# Tuning a nanobody against a TetR-type protein

The surface this nanobody covers is a largely helical patch, mixing greasy and acidic side chains, on an HTH TetR-type domain-containing protein from Actinomycetes.

Target sequence: MEARTESVRRPGRPGAGTPAVPGEESILQRGLEAFAELGYDRASARELARRLGVSHNFINDRYGSKAAFWRAVMDHALGPRPEDLPERDPAVDDADLLRQTIAGFYRAAADTPLIGRILVDESSRDTERLDYLYERHIVPTLQLMAPSIERLIACGRMAPVPMDVLFFAVVPPVAGMIDGPLARRLGRPEPASPRQLADTAEALATLVVNGLLATGGQKGR

Starting nanobody: QVQLAESGGGLVQPGGSLRLSCSASGGNFRFLNMGWYRQAPGKQRELVASIGNFLSPDTNYADSVKGRFTISRDNVEKRVYLEMNNLKPEDTAVYYCNARRGRKDYWGQGTQVTVSS

A model of the two together, with the target as the first chain:
Amino acid sequence: MEARTESVRRPGRPGAGTPAVPGEESILQRGLEAFAELGYDRASARELARRLGVSHNFINDRYGSKAAFWRAVMDHALGPRPEDLPERDPAVDDADLLRQTIAGFYRAAADTPLIGRILVDESSRDTERLDYLYERHIVPTLQLMAPSIERLIACGRMAPVPMDVLFFAVVPPVAGMIDGPLARRLGRPEPASPRQLADTAEALATLVVNGLLATGGQKGR
Amino acid sequence: QVQLAESGGGLVQPGGSLRLSCSASGGNFRFLNMGWYRQAPGKQRELVASIGNFLSPDTNYADSVKGRFTISRDNVEKRVYLEMNNLKPEDTAVYYCNARRGRKDYWGQGTQVTVSS
């Protein structure tokens, strides 16, 4: 009877020059950076290969096309689909639940600023990429808020608003979570601490929800 | 990907009633604009009734069915209904559930409604 022994490996010294192809997570992250900087059209397969540190044909061989690579990059950056959302506390007031949901979205967006840049770039282009972002990201983001919004409308605390108005009221303030030159000129500390970003997310969500609730207050007179 | 399944069709006498149901799967049902269309033999598919998403839940009806048909939806159970009353032989058709979101249309396979004595 032979017992197997597991040994703990210590990290070796990094070697000069790495012969291995970069891991897929690293490739997708570099792709995200390239698409955010250049935009889809300017990110040629050759330019992508250069930035990824791979052969000229790598994207076509591994992903089949630039479009397929772009979708893989978006899936990497956006993470799990919304059906994995955490449990909600049903005892929380709907306006408070909506505010908590929006603030949570703003905090999460601070960790993925390149997605916001790509969304802005793609939002003005009538492409299958925008269709993908709409179904994969935009609708699921609004779905987080939809049950509490539906109940607020049903009880008269909020008036119905068109989908485009809701989106442009709720989602663009996420730009306020981006740490950068404009935020610094507006007086944000650099670097902003996690607490300061959480306070910003809460403040933005409060302003948005109060604005949405103001639509219902006129009916209550 | 949205998938739609109709049920509730059948044979009914003139003046009778049927209730069609359409179940939806694939998520985000509240954001779907839903509708019922019908196609009689030799005719083009036509809108019967529509109901908007949760932010604009307005209903619309073809003139030929106003006052007789009622569309409704249940966002919790992910269903849309067509209550059909005072049925006439000219209502005989295959009835299709439709869902629309963004630039995408989704269709069910249809359910037959036959109004005949």

Every structure and binding change here is a computer's prediction, not an observation. Numbering is sequential along each chain rather than by an antibody scheme. Each round makes replacements in the binder and compares the variant with the incumbent, the best design so far.

## Round 1: F31->Q

Does F31->Q help or harm binding?

Result: It is predicted to harm it. In CDR1, F31 lies against target V139, L142, Q143, A146 and M163. With glutamine the complex cannot be placed reliably, so its contacts are unknown. This mostly greasy patch probably suits a ring better than a polar amide.

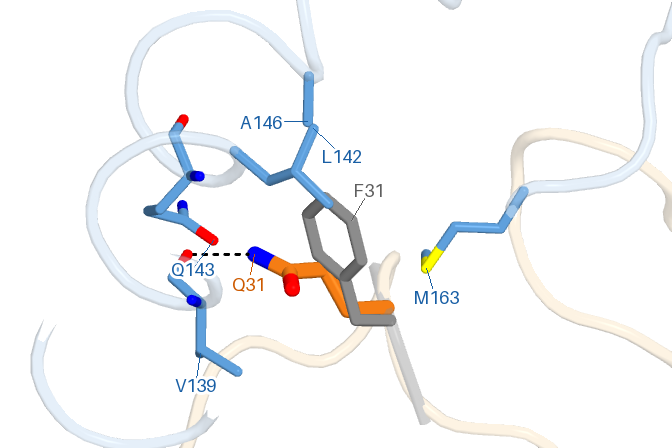
F31->Q beside target V139, L142, Q143, A146 and M163, with the old side chain gray, the new one orange and target residues blue. Here and below, any dashes link polar atoms that lie close in one sampled model; the text counts only contacts that most of the models share.

## Round 2: N28->Y

How does N28->Y change binding?

Result: It greatly boosts predicted binding and becomes the incumbent. N28, in CDR1, touches target V139 and Q143. Tyrosine keeps both and adds P140, so its broad ring plausibly buries surface that asparagine leaves exposed.

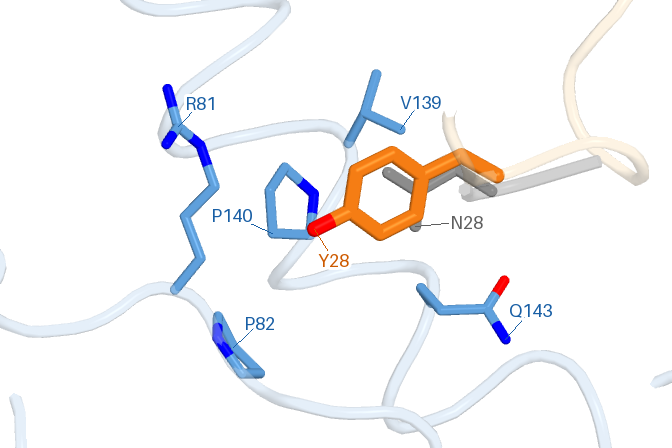
N28->Y near target R81, V139, P140 and Q143.

## Round 3: R30->K

Would R30->K hurt the binder's grip?

Result: Yes, it is predicted to hurt. Lysine keeps this CDR1 position's salt bridge with target E150, but the binder's framework N75 loses its hydrogen bond to that glutamate. Positive charge alone apparently does not reproduce arginine's fit.

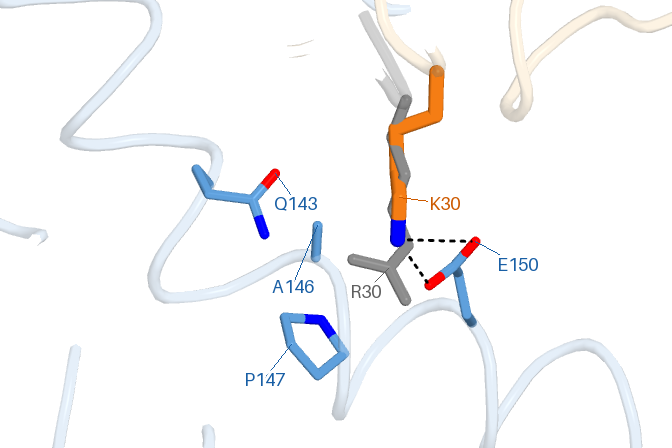
R30->K near target A146, P147 and E150.

## Round 4: L55->F

What happens to binding with L55->F?

Result: Predicted binding goes down. L55, in CDR2, rests on target M163 and L166, and phenylalanine adds P162. However, binder F31 and F54 lose target A146, and binder R30 sits less snugly against target E150. The ring may displace its neighbors.

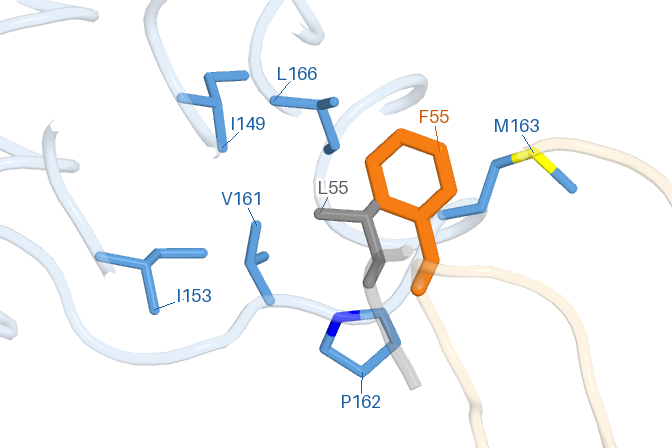
L55->F near target P162, M163 and L166.

## Round 5: G102->L

True or false: does the G102->L variant bind less tightly than the incumbent?

Result: False; it is predicted to bind more tightly and takes over. This CDR3 glycine only grazes target Y134, whereas leucine meets D131, Y134 and E135, probably filling vacant space. Binder Y28 also gains contact with target E83 and a hydrogen bond to the backbone of target R81.

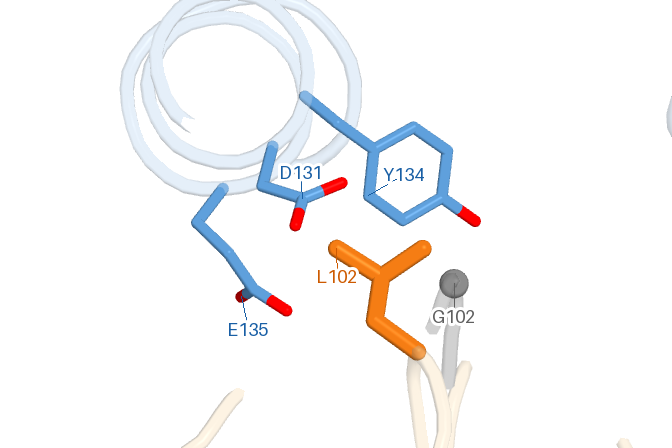
G102->L near target D131, Y134 and E135.

## Round 6: N53->L

Would N53->L favor binding?

Result: No; predicted binding is about the same, and the incumbent stays. Leucine turns a glancing CDR2 contact with target M163 into a firm one, and binder F54 reaches M163 too. Perhaps offsetting this, binder F31 loses target A146, and binder G27 and Y28 lose hydrogen bonds to target E83 and R81.

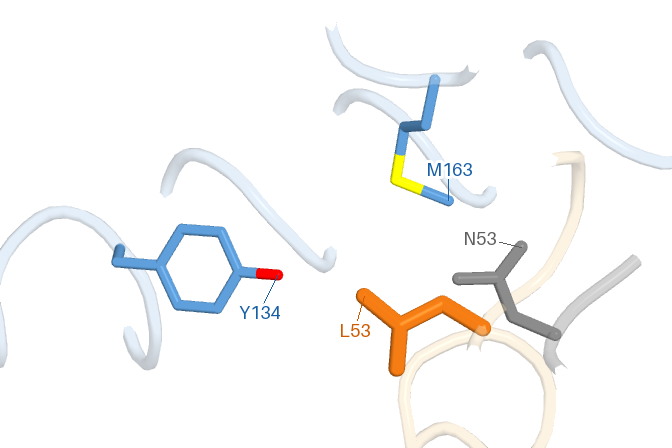
N53->L near target Y134 and M163.

## Round 7: F54->W

Is F54->W a help or a harm?

Result: A large predicted harm. F54, in CDR2, sits against target A146, I149 and E150. Tryptophan keeps these, adds M163 and hydrogen-bonds to E150. Elsewhere, contacts come and go, with binder G27 and Y28 losing their existing hydrogen bonds to target E83 and R81. The bigger ring may shift the binder, though the contacts hardly explain so steep a fall.

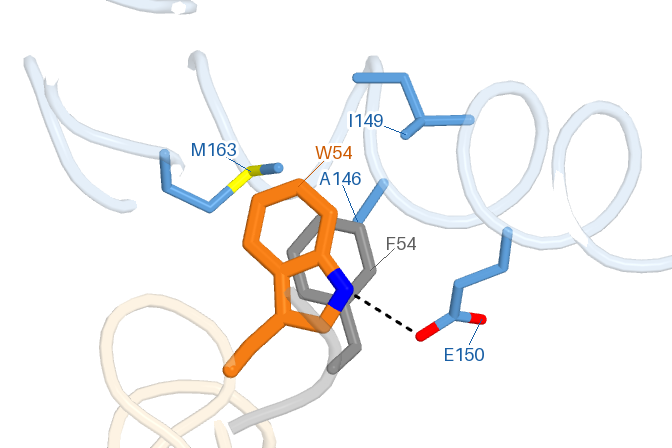
F54->W near target A146, I149, E150 and M163.

## Round 8: R103->M

What does R103->M do to binding?

Result: It leaves predicted binding about as is, so the incumbent remains. This CDR3 arginine forms salt bridges with target D126 and D131 in the starting design, but by now only brushes D131. Methionine makes no lasting contact, and there seems little to lose.

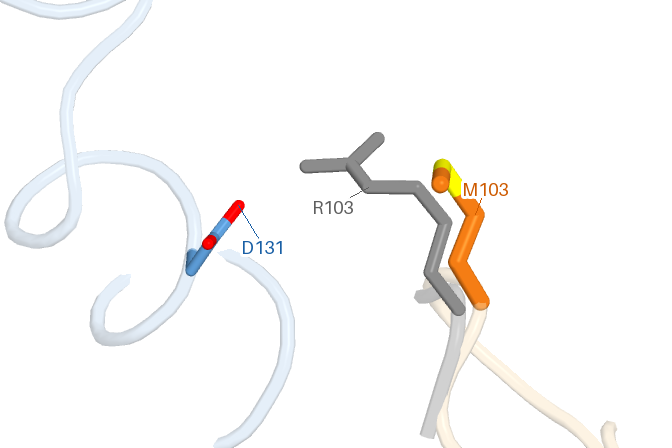
R103->M near target D131.

## Round 9: F54->Y

Would F54->Y weaken the binder's hold?

Result: Yes, the predicted loss is large. Tyrosine keeps target A146 and E150 but trades I149 for M163. Binder L55 loses target L166, while binder Y28 and R30 also give up contacts. Like tryptophan, tyrosine adds bulk and a polar group, which this site may accommodate poorly.

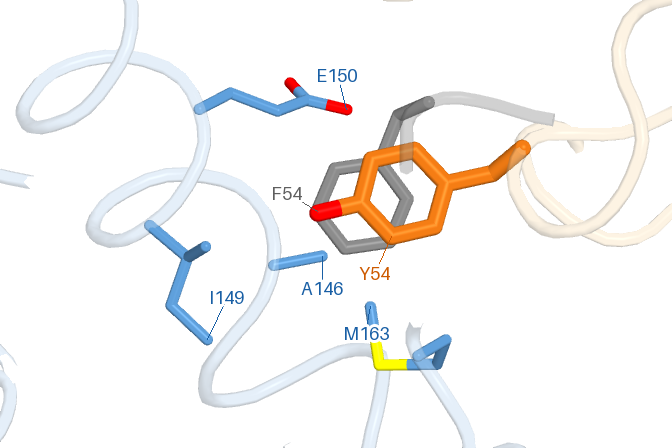
F54->Y near target A146, I149, E150 and M163.

## Round 10: L55->I

Where does binding go with L55->I?

Result: Far down, the model predicts. Isoleucine keeps target M163 and L166 and adds V161 and P162, yet binder G27 and Y28 lose their hydrogen bonds to target E83 and R81, and binder R30 leaves target A146. The two side chains are equally large and similarly greasy, so branching next to the backbone may be the trouble.

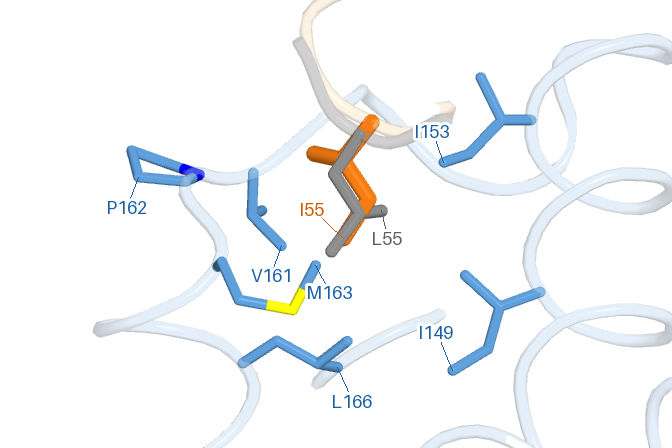
L55->I near target V161, P162, M163 and L166.

## Round 11: R101->K

True or false: does the R101->K variant bind less tightly than the incumbent?

Result: True, its predicted binding is weaker. R101, in CDR3, lies along target Y134 and V139 and forms a salt bridge with E135. Lysine merely touches E135. Arginine's long reach and flat, charged tip probably let it do both jobs.

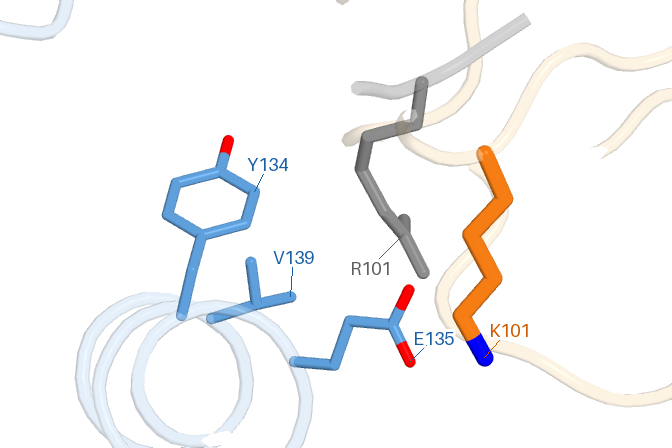
R101->K near target Y134, E135 and V139.

## Round 12: R30->Q

Would R30->Q favor binding?

Result: No; it is predicted to disfavor binding strongly. R30 now contacts target A146 and P147 and pairs with E150. The glutamine variant yields no trustworthy arrangement, so we can only guess that a shorter, neutral side chain preserves too little of this.

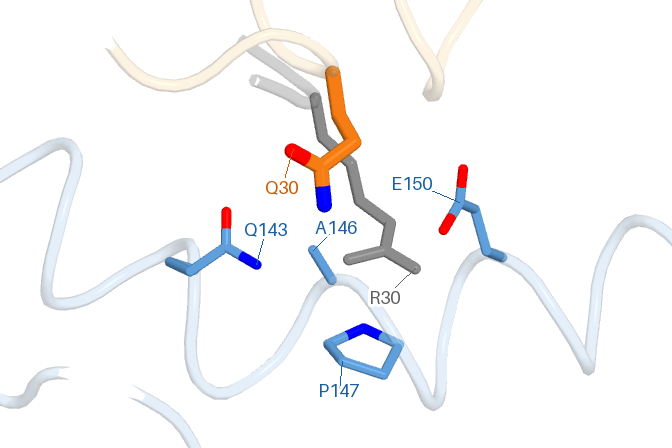
R30->Q near target A146, P147 and E150.

## Round 13: L55->R and D58->S

Do L55->R and D58->S together help or harm?

Result: They harm predicted binding. Arginine touches target P160, V161, P162 and M163 and hydrogen-bonds to the V161 backbone, but gives up L166. Binder R30 loses target A146. Position 58, also in CDR2, has no persistent contact either way. Putting charge on a greasy patch may be costly, but neither replacement is isolated.

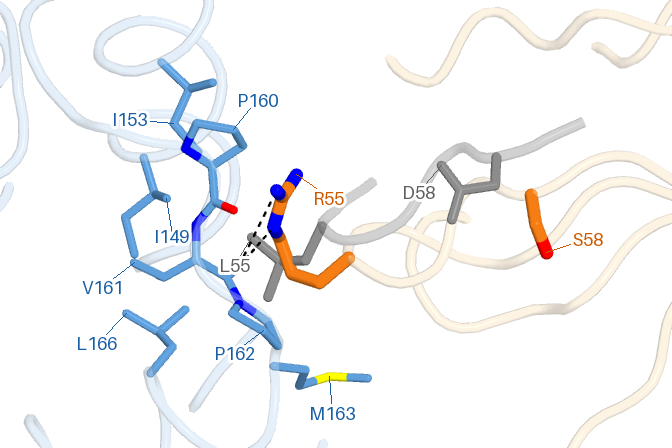
L55->R with D58->S, shown with target P160, V161, P162, M163 and L166.

## Round 14: L55->K

How does L55->K affect binding?

Result: It badly erodes predicted binding. Leucine nestles against target M163 and L166, while the lysine variant has no dependable modelled position. These nonpolar residues offer no partner for a charge, a plausible reason for the loss.

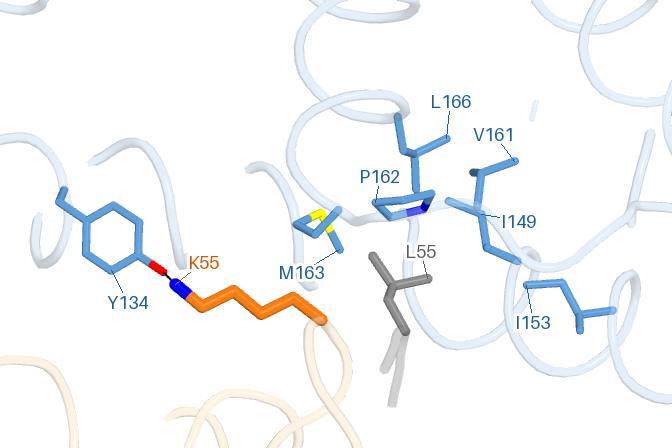
L55->K near target P162, M163 and L166.

## Round 15: R30->Y and N53->P

Would R30->Y with N53->P hurt binding?

Result: No, the pair is predicted to help, and both enter the incumbent. Y30 keeps target A146 and P147, extends over Q143 and E150, and exchanges the E150 salt bridge for a hydrogen bond. P53 makes no regular contact, where asparagine skims target M163. Binder L55 gains target P160, although binder G27, Y28 and N75 each give up an interaction. Tyrosine may cover the helix better, or proline may stiffen CDR2; the credit cannot be divided.

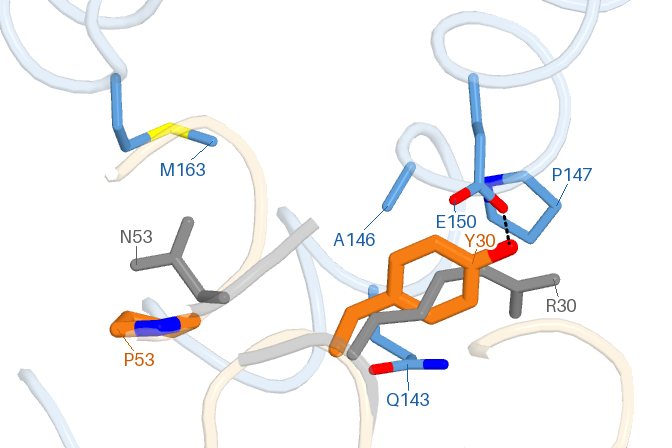
R30->Y with N53->P, shown with target Q143, A146, P147, E150 and M163.

## Round 16: Y28->L and R101->Y

What happens to binding with Y28->L and R101->Y?

Result: Predicted binding drops sharply. L28 keeps only target V139, losing P140, Q143 and a hydrogen bond to R81. Y101 still touches target Y134, E135 and V139 but cannot form the salt bridge. Binder K104 pairs with target E135 instead, while binder Y30, F31 and L55 shed contacts. Either replacement, or both, could be responsible.

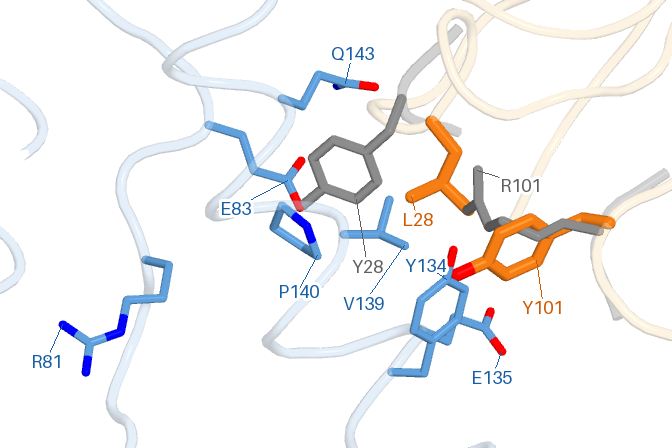
Y28->L with R101->Y, shown with target R81, Y134, E135, V139, P140 and Q143.

## What this target wants

The best design comes from round 15 and carries N28->Y, R30->Y, N53->P and G102->L. Its interface is modelled confidently, and its predicted binding is far better than the starting nanobody's.

Final nanobody: QVQLAESGGGLVQPGGSLRLSCSASGGYFYFLNMGWYRQAPGKQRELVASIGPFLSPDTNYADSVKGRFTISRDNVEKRVYLEMNNLKPEDTAVYYCNARRLRKDYWGQGTQVTVSS

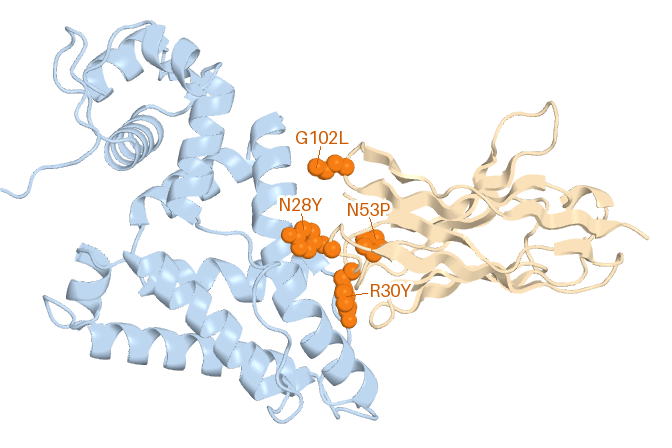
The final complex, with the target pale blue, the binder pale orange and side chains that differ from the start as orange spheres.

The predictions favor aromatic rings in CDR1: Y28 over target V139 and P140, F31 on the greasy patch around target L142, and Y30, tested only alongside P53, sharing target E150 with binder N75. In CDR2 they favor phenylalanine at 54 against target I149 and leucine at 55 against target M163. In CDR3 they favor arginine at 101, paired with target E135, and leucine at 102 beside target Y134. Binder positions 53 and 103 appear more tolerant.

They argue against glutamine at 30 or 31, lysine for arginine at 30 or 101, larger rings at 54, and extra bulk, branching near the backbone or positive charge at 55. Added contacts alone do not ensure better predicted binding, so check what each replacement costs the rest of the interface.